# Mutating an antibody Fv against a phenylalanine–tRNA ligase domain

An arginine near the target's C-terminus offers a long, positively charged side chain beside a patch of leucines, isoleucines and phenylalanine. The target is a phenylalanine–tRNA ligase beta subunit B1 domain-containing protein from Pezizomycotina, possibly just one domain of it. All structures and binding outcomes here are computed, not measured.

Target sequence: MPTITVNKADLFKSLGREYTTQEFDELCFEFGIELDEDTTDQDRKEKDGSERPPELKIEIPANRQD

Starting Fv: VH: QVQLQQSGAELMNPGASVKISCKSTGYNVLERWLEWVKQRPGHGLEWMGEIFAVLDVTNHNEKFKGKAIFTADASSNTAYMELSSLTSEDSAVYYCARVMGGGSTAMDYWGQGTLVTVSA VL: DVLMTQTPLSLPVSLGDQASISCRSSQTLLNSEGNTNLEWYLQKPGQSPKLLIYKVSNRYSGVPDRVSGSGSGTDFTLKISRVEAEDLGVYYCFQASHSPWTFGGGTKLEIK

Numbering runs sequentially along each chain. Each mutant is built on and compared with the parent, the best design so far.

## 1. Heavy E50L + F52Y + L55Y + light S97T

In CDR-H2, heavy E50 packs against target R64 and forms a salt bridge with it. Heavy F52 touches target F31 and I33, and heavy L55 touches target I33 and I58. Light S97 has no steady contact.

For this mutant, predicted binding is lower, so the parent stays. No reliable pose emerges. Lost charge pairing or tyrosines crowding a nonpolar patch could be responsible, but the mutations cannot be separated.

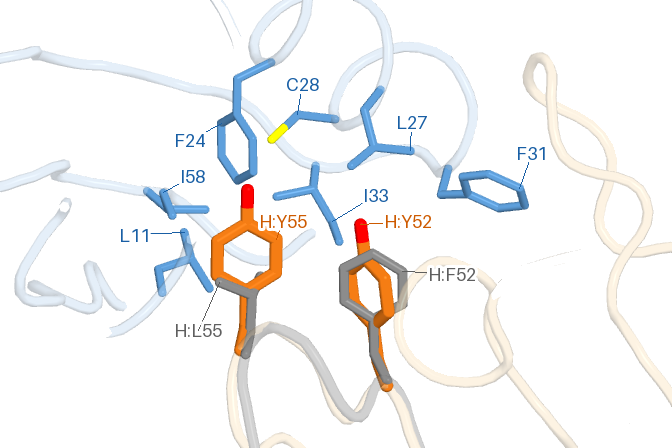
Heavy L55Y and F52Y overlaid on the parent's pose near target F31, I33 and I58, with old side chains gray, new ones orange and target residues blue. These views use one predicted model apiece and draw its polar contacts as dashes; only those that persist from model to model count as bonds in the text.

## 2. Light S99V

Light S99, in CDR-L3, grazes target N63 and D66. In our computational screen, S99V is predicted to leave binding about unchanged. The valine packs against target R64, apparently adding too little to matter, and the parent is kept.

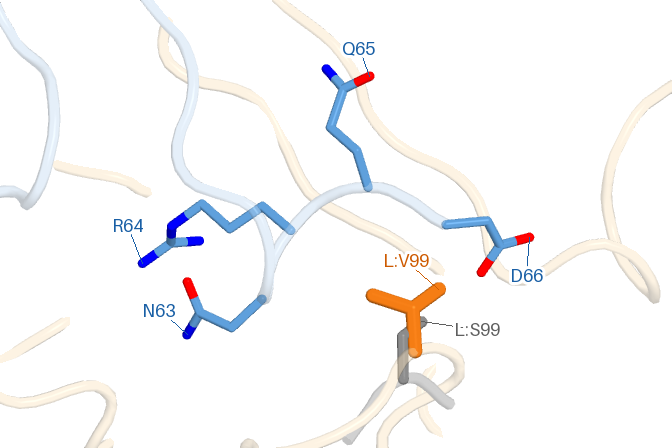
Light S99V beside target N63, R64, Q65 and D66.

## 3. Light N37Y

Light N37, in CDR-L1, makes no steady contact. In the N37Y mutant, modelled binding is far stronger, and this becomes the parent.

The tyrosine reaches target N63. Light W101 gains a hydrogen bond to that residue's backbone, light S99 meets target Q65, and heavy L55 meets target L11. Meanwhile heavy E31 loses its hydrogen bond to target Y19, and heavy R32 and W33 stop packing on target F31. Such scattered changes suggest that the whole interface resettles, so the gain may owe little to the ring's own contact.

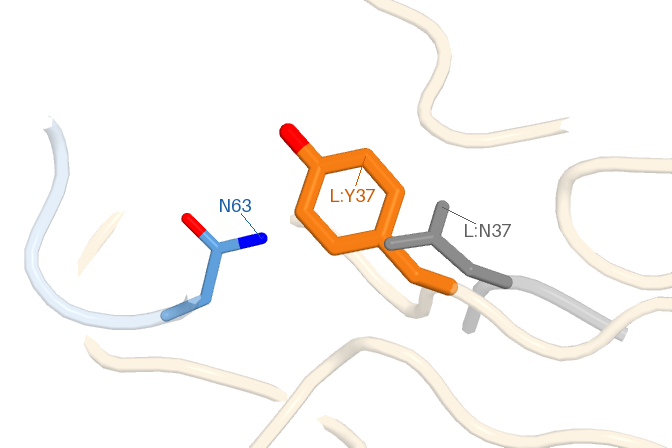
Light N37Y beside target N63.

## 4. Heavy V54L

Heavy V54, in CDR-H2, rests on target L15. V54L appears beneficial to predicted binding and is carried forward.

The leucine touches target L11, L15 and F31, so its extra reach probably fills this hydrophobic patch better. Heavy L30 gains target S14, and heavy W33 packs on target G32 and hydrogen-bonds to its backbone. Heavy L55 gives up target I4 and L11, and light S99 eases off target Q65.

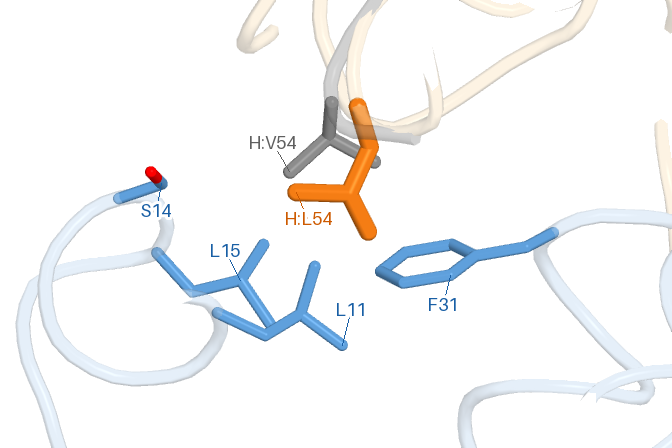
Heavy V54L with target L11, S14, L15 and F31.

## 5. Heavy L54V + G102K + light S99G + W101L

Heavy L54 covers target L11, L15 and F31, while heavy G102 in CDR-H3 skims target F29 and E30. Light S99 brushes target N63 through D66. Light W101 packs against target N63 and R64 and hydrogen-bonds to the N63 backbone.

For this combination, computed binding is far lower, and the parent stands. The mutant has no dependable pose. It undoes the helpful leucine and removes an aromatic ring from beside target R64; either could contribute, as could the other mutations.

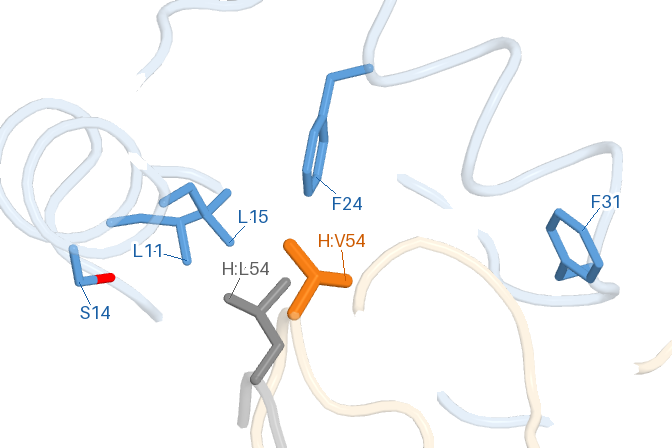
Heavy L54V with target L11, S14, L15, F24 and F31.

## 6. Heavy W33N

Heavy W33, in CDR-H1, lies against target G32, I33, I60 and R64 and hydrogen-bonds to the G32 backbone. Our screen predicts that W33N greatly weakens binding, so it is dropped.

No convincing pose remains. Asparagine can donate a hydrogen bond, but probably cannot replace the broad indole that spans the hydrophobic patch and the arginine.

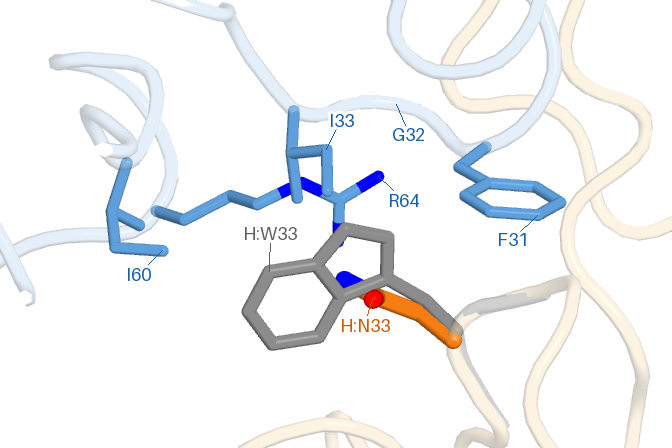
Heavy W33N overlaid on the parent's pose with target F31, G32, I33, I60 and R64.

## 7. Heavy L30H + R32W + E35A + G103A

Heavy L30 packs on target S14, heavy R32 grazes target E30 and F31, and heavy G103 grazes target F29. Heavy E35 forms a salt bridge with target R64. In this mutant, predicted binding is weaker than in the parent, which is retained.

Heavy H30 hardly reaches target S14, while heavy W32 and A35 have no steady partners. Heavy A103 and G102 gain backbone hydrogen bonds to target F29 and E30 respectively, but heavy W33 loses target G32 and heavy E31 loses target F31. The missing salt bridge is a plausible cause, though it is not tested alone.

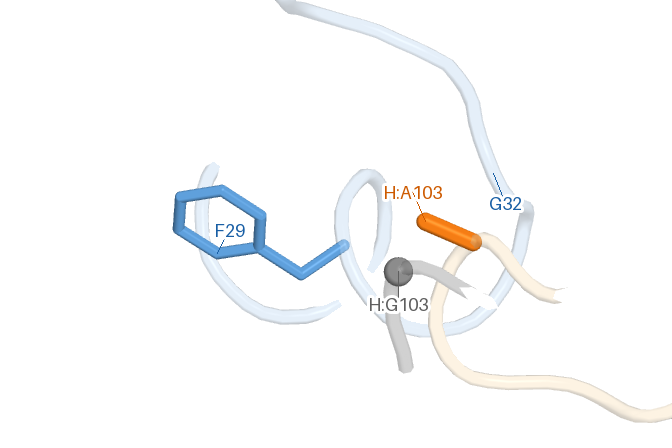
Heavy G103A beside target F29 and G32.

## 8. Heavy G103P

Heavy G103 makes only glancing contact with target F29. G103P appears inconsequential for predicted binding and is not adopted.

The proline packs on target F29, and the backbones of heavy G102 and S104 hydrogen-bond to target E30 and R64 respectively. However, heavy W33 loses target G32 and heavy L55 loses target I33. Gains and losses may cancel.

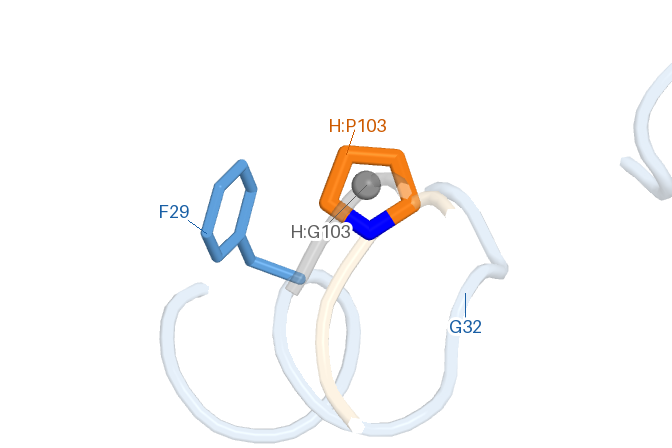
Heavy G103P beside target F29 and G32.

## 9. Heavy L30V

Heavy L30, in CDR-H1, sits against target S14. For L30V, computed binding is steady, and the parent stays. The shorter valine has no stable contact, and heavy L55 slips off target I33. Touching target S14 therefore seems dispensable.

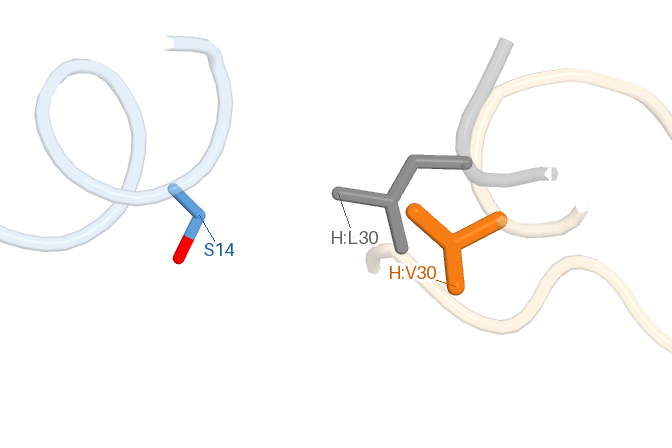
Heavy L30V near target S14.

## 10. Heavy E50W + G103R + light S99V + W101F

Heavy E50 packs on and pairs with target R64, and heavy G103 skims target F29. Light S99 brushes target N63 through D66. Light W101 contacts target N63 and R64, with a hydrogen bond to the N63 backbone. In our screen, this combination is predicted to strengthen binding, and it becomes the parent.

Heavy W50 trades the salt bridge for a hydrogen bond to the target R64 backbone and still packs on that residue. Light F101 keeps the packing on target N63 and R64 without the hydrogen bond, and light V99 covers target R64, Q65 and D66. Heavy R103 packs on target F29, bonds to it backbone to backbone, and forms a salt bridge with target E34. Heavy G102 also gains a backbone hydrogen bond to target E30.

Aromatic rings suit an arginine's flat, charged head, and heavy E35 still supplies a countercharge. That arrangement or the new salt bridge may explain the gain, but no mutation can be credited alone.

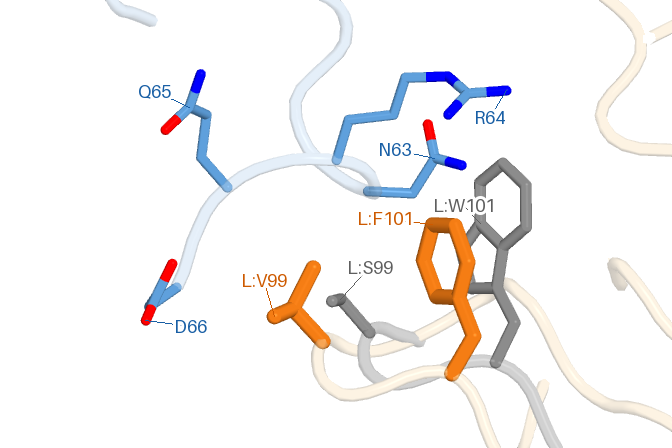
Light S99V and W101F with target N63, R64, Q65 and D66.

## 11. Heavy L55K

Heavy L55 nestles against target I33 and I58. In the L55K mutant, modelled binding is far weaker than in the parent, and the leucine stays. The pose becomes uncertain, probably because a charged amine is costly to bury among isoleucines.

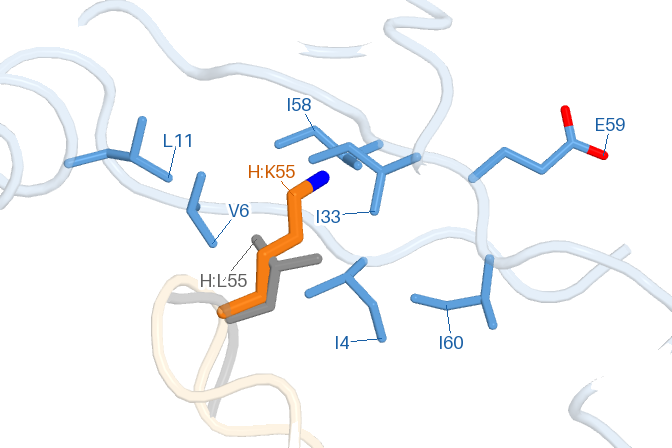
Heavy L55K overlaid on the parent's pose near target I4, V6, L11, I33, I58 and I60.

## 12. Light Y37T

Light Y37 packs on target N63. Y37T appears to make little difference to predicted binding, so the tyrosine is kept.

Threonine has no steady contact, while heavy V57 picks up target I60. The contacts do not explain why a ring that helped so much earlier is now expendable. Perhaps the intervening mutations hold the pose without it.

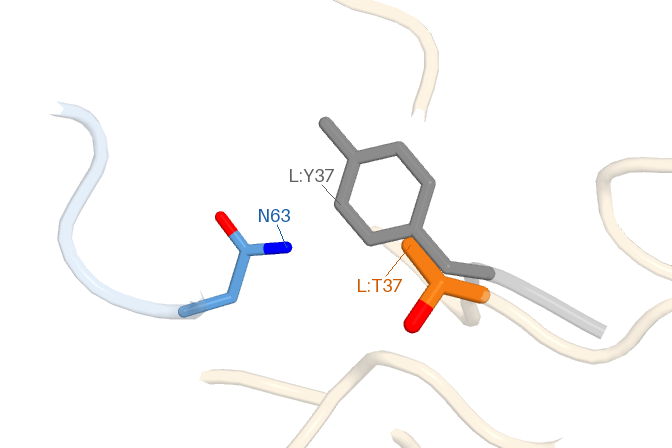
Light Y37T near target N63.

## 13. Heavy R32H

In this parent, heavy R32 packs on target E30 and forms a salt bridge with it. For R32H, predicted binding holds about level, and the parent is unchanged.

The histidine finds no steady partner, and heavy W33 loses its hydrogen bond to the target G32 backbone. The salt bridge seems to add little, perhaps because water competes for both charges.

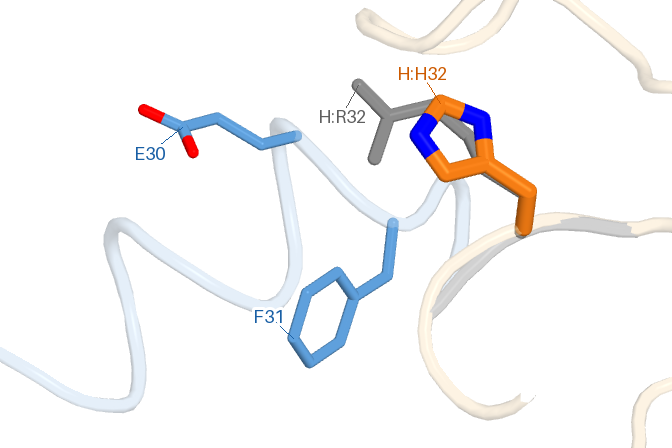
Heavy R32H near target E30 and F31.

## 14. Light F101M

Light F101, in CDR-L3, lies against target N63 and R64. Our screen predicts that F101M weakens binding sharply, and it is set aside.

Methionine still touches target R64 but no longer packs on target N63, and heavy W33 loses its hydrogen bond to target G32. A flexible chain is probably a poor substitute for a flat ring here. Favorable designs carry tryptophan or phenylalanine, whereas leucine also appeared in a much poorer mutant.

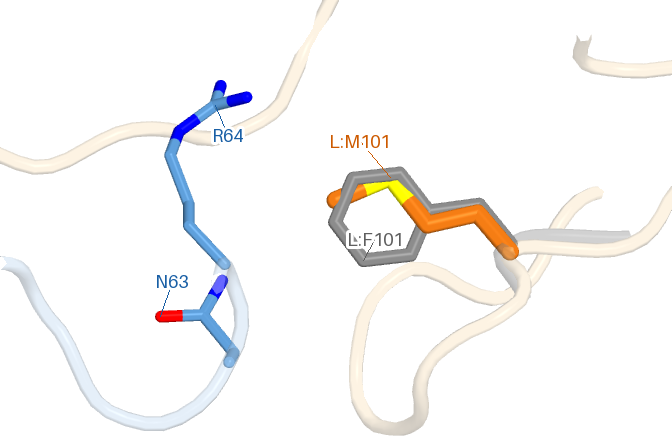
Light F101M with target N63 and R64.

## 15. Heavy L30S

Heavy L30 still rests on target S14. In the L30S mutant, computed binding is weaker than in the parent, which is retained.

Serine makes no steady contact, but neither did the tolerated valine, so contacts alone do not explain the drop. A nonpolar side chain may help shape CDR-H1.

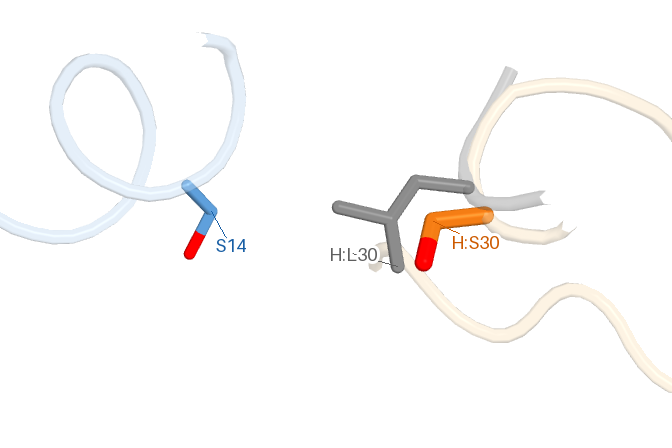
Heavy L30S near target S14.

## The best design and what this target wants

The best design is mutant 10, which carries heavy E50W + V54L + G103R and light N37Y + S99V + W101F. It is predicted to bind far better than the starting Fv, with a confidently modelled interface.

Final Fv: VH: QVQLQQSGAELMNPGASVKISCKSTGYNVLERWLEWVKQRPGHGLEWMGWIFALLDVTNHNEKFKGKAIFTADASSNTAYMELSSLTSEDSAVYYCARVMGGRSTAMDYWGQGTLVTVSA VL: DVLMTQTPLSLPVSLGDQASISCRSSQTLLNSEGNTYLEWYLQKPGQSPKLLIYKVSNRYSGVPDRVSGSGSGTDFTLKISRVEAEDLGVYYCFQASHVPFTFGGGTKLEIK

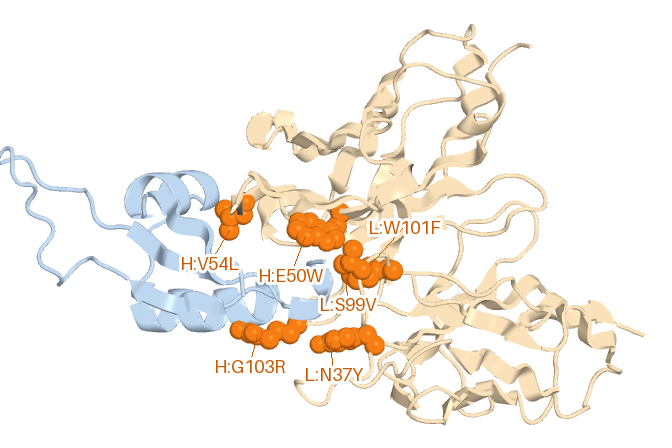
The final complex, with the target pale blue, the Fv pale orange and side chains that differ from the start as orange spheres.

The predictions favor aromatic rings around target R64, most clearly tryptophan at heavy 33 and an aromatic at light 101. Heavy W50, light V99 and the countercharge of heavy E35 complete that setting, though their individual worth is unproven. Target L11, L15, F31, I33 and I58 call for nonpolar partners, with leucine at heavy 54 and 55 alongside heavy F52. Heavy R103 opposite target E34 is favored as part of a combination.

Heavy 32 and light 37 tolerate some change in the final design, despite the tyrosine's large early benefit, and heavy 30 seems to prefer leucine or valine to serine. The predictions argue most strongly against a small polar residue at heavy 33, a positive charge at heavy 55 and a flexible chain in place of the ring at light 101.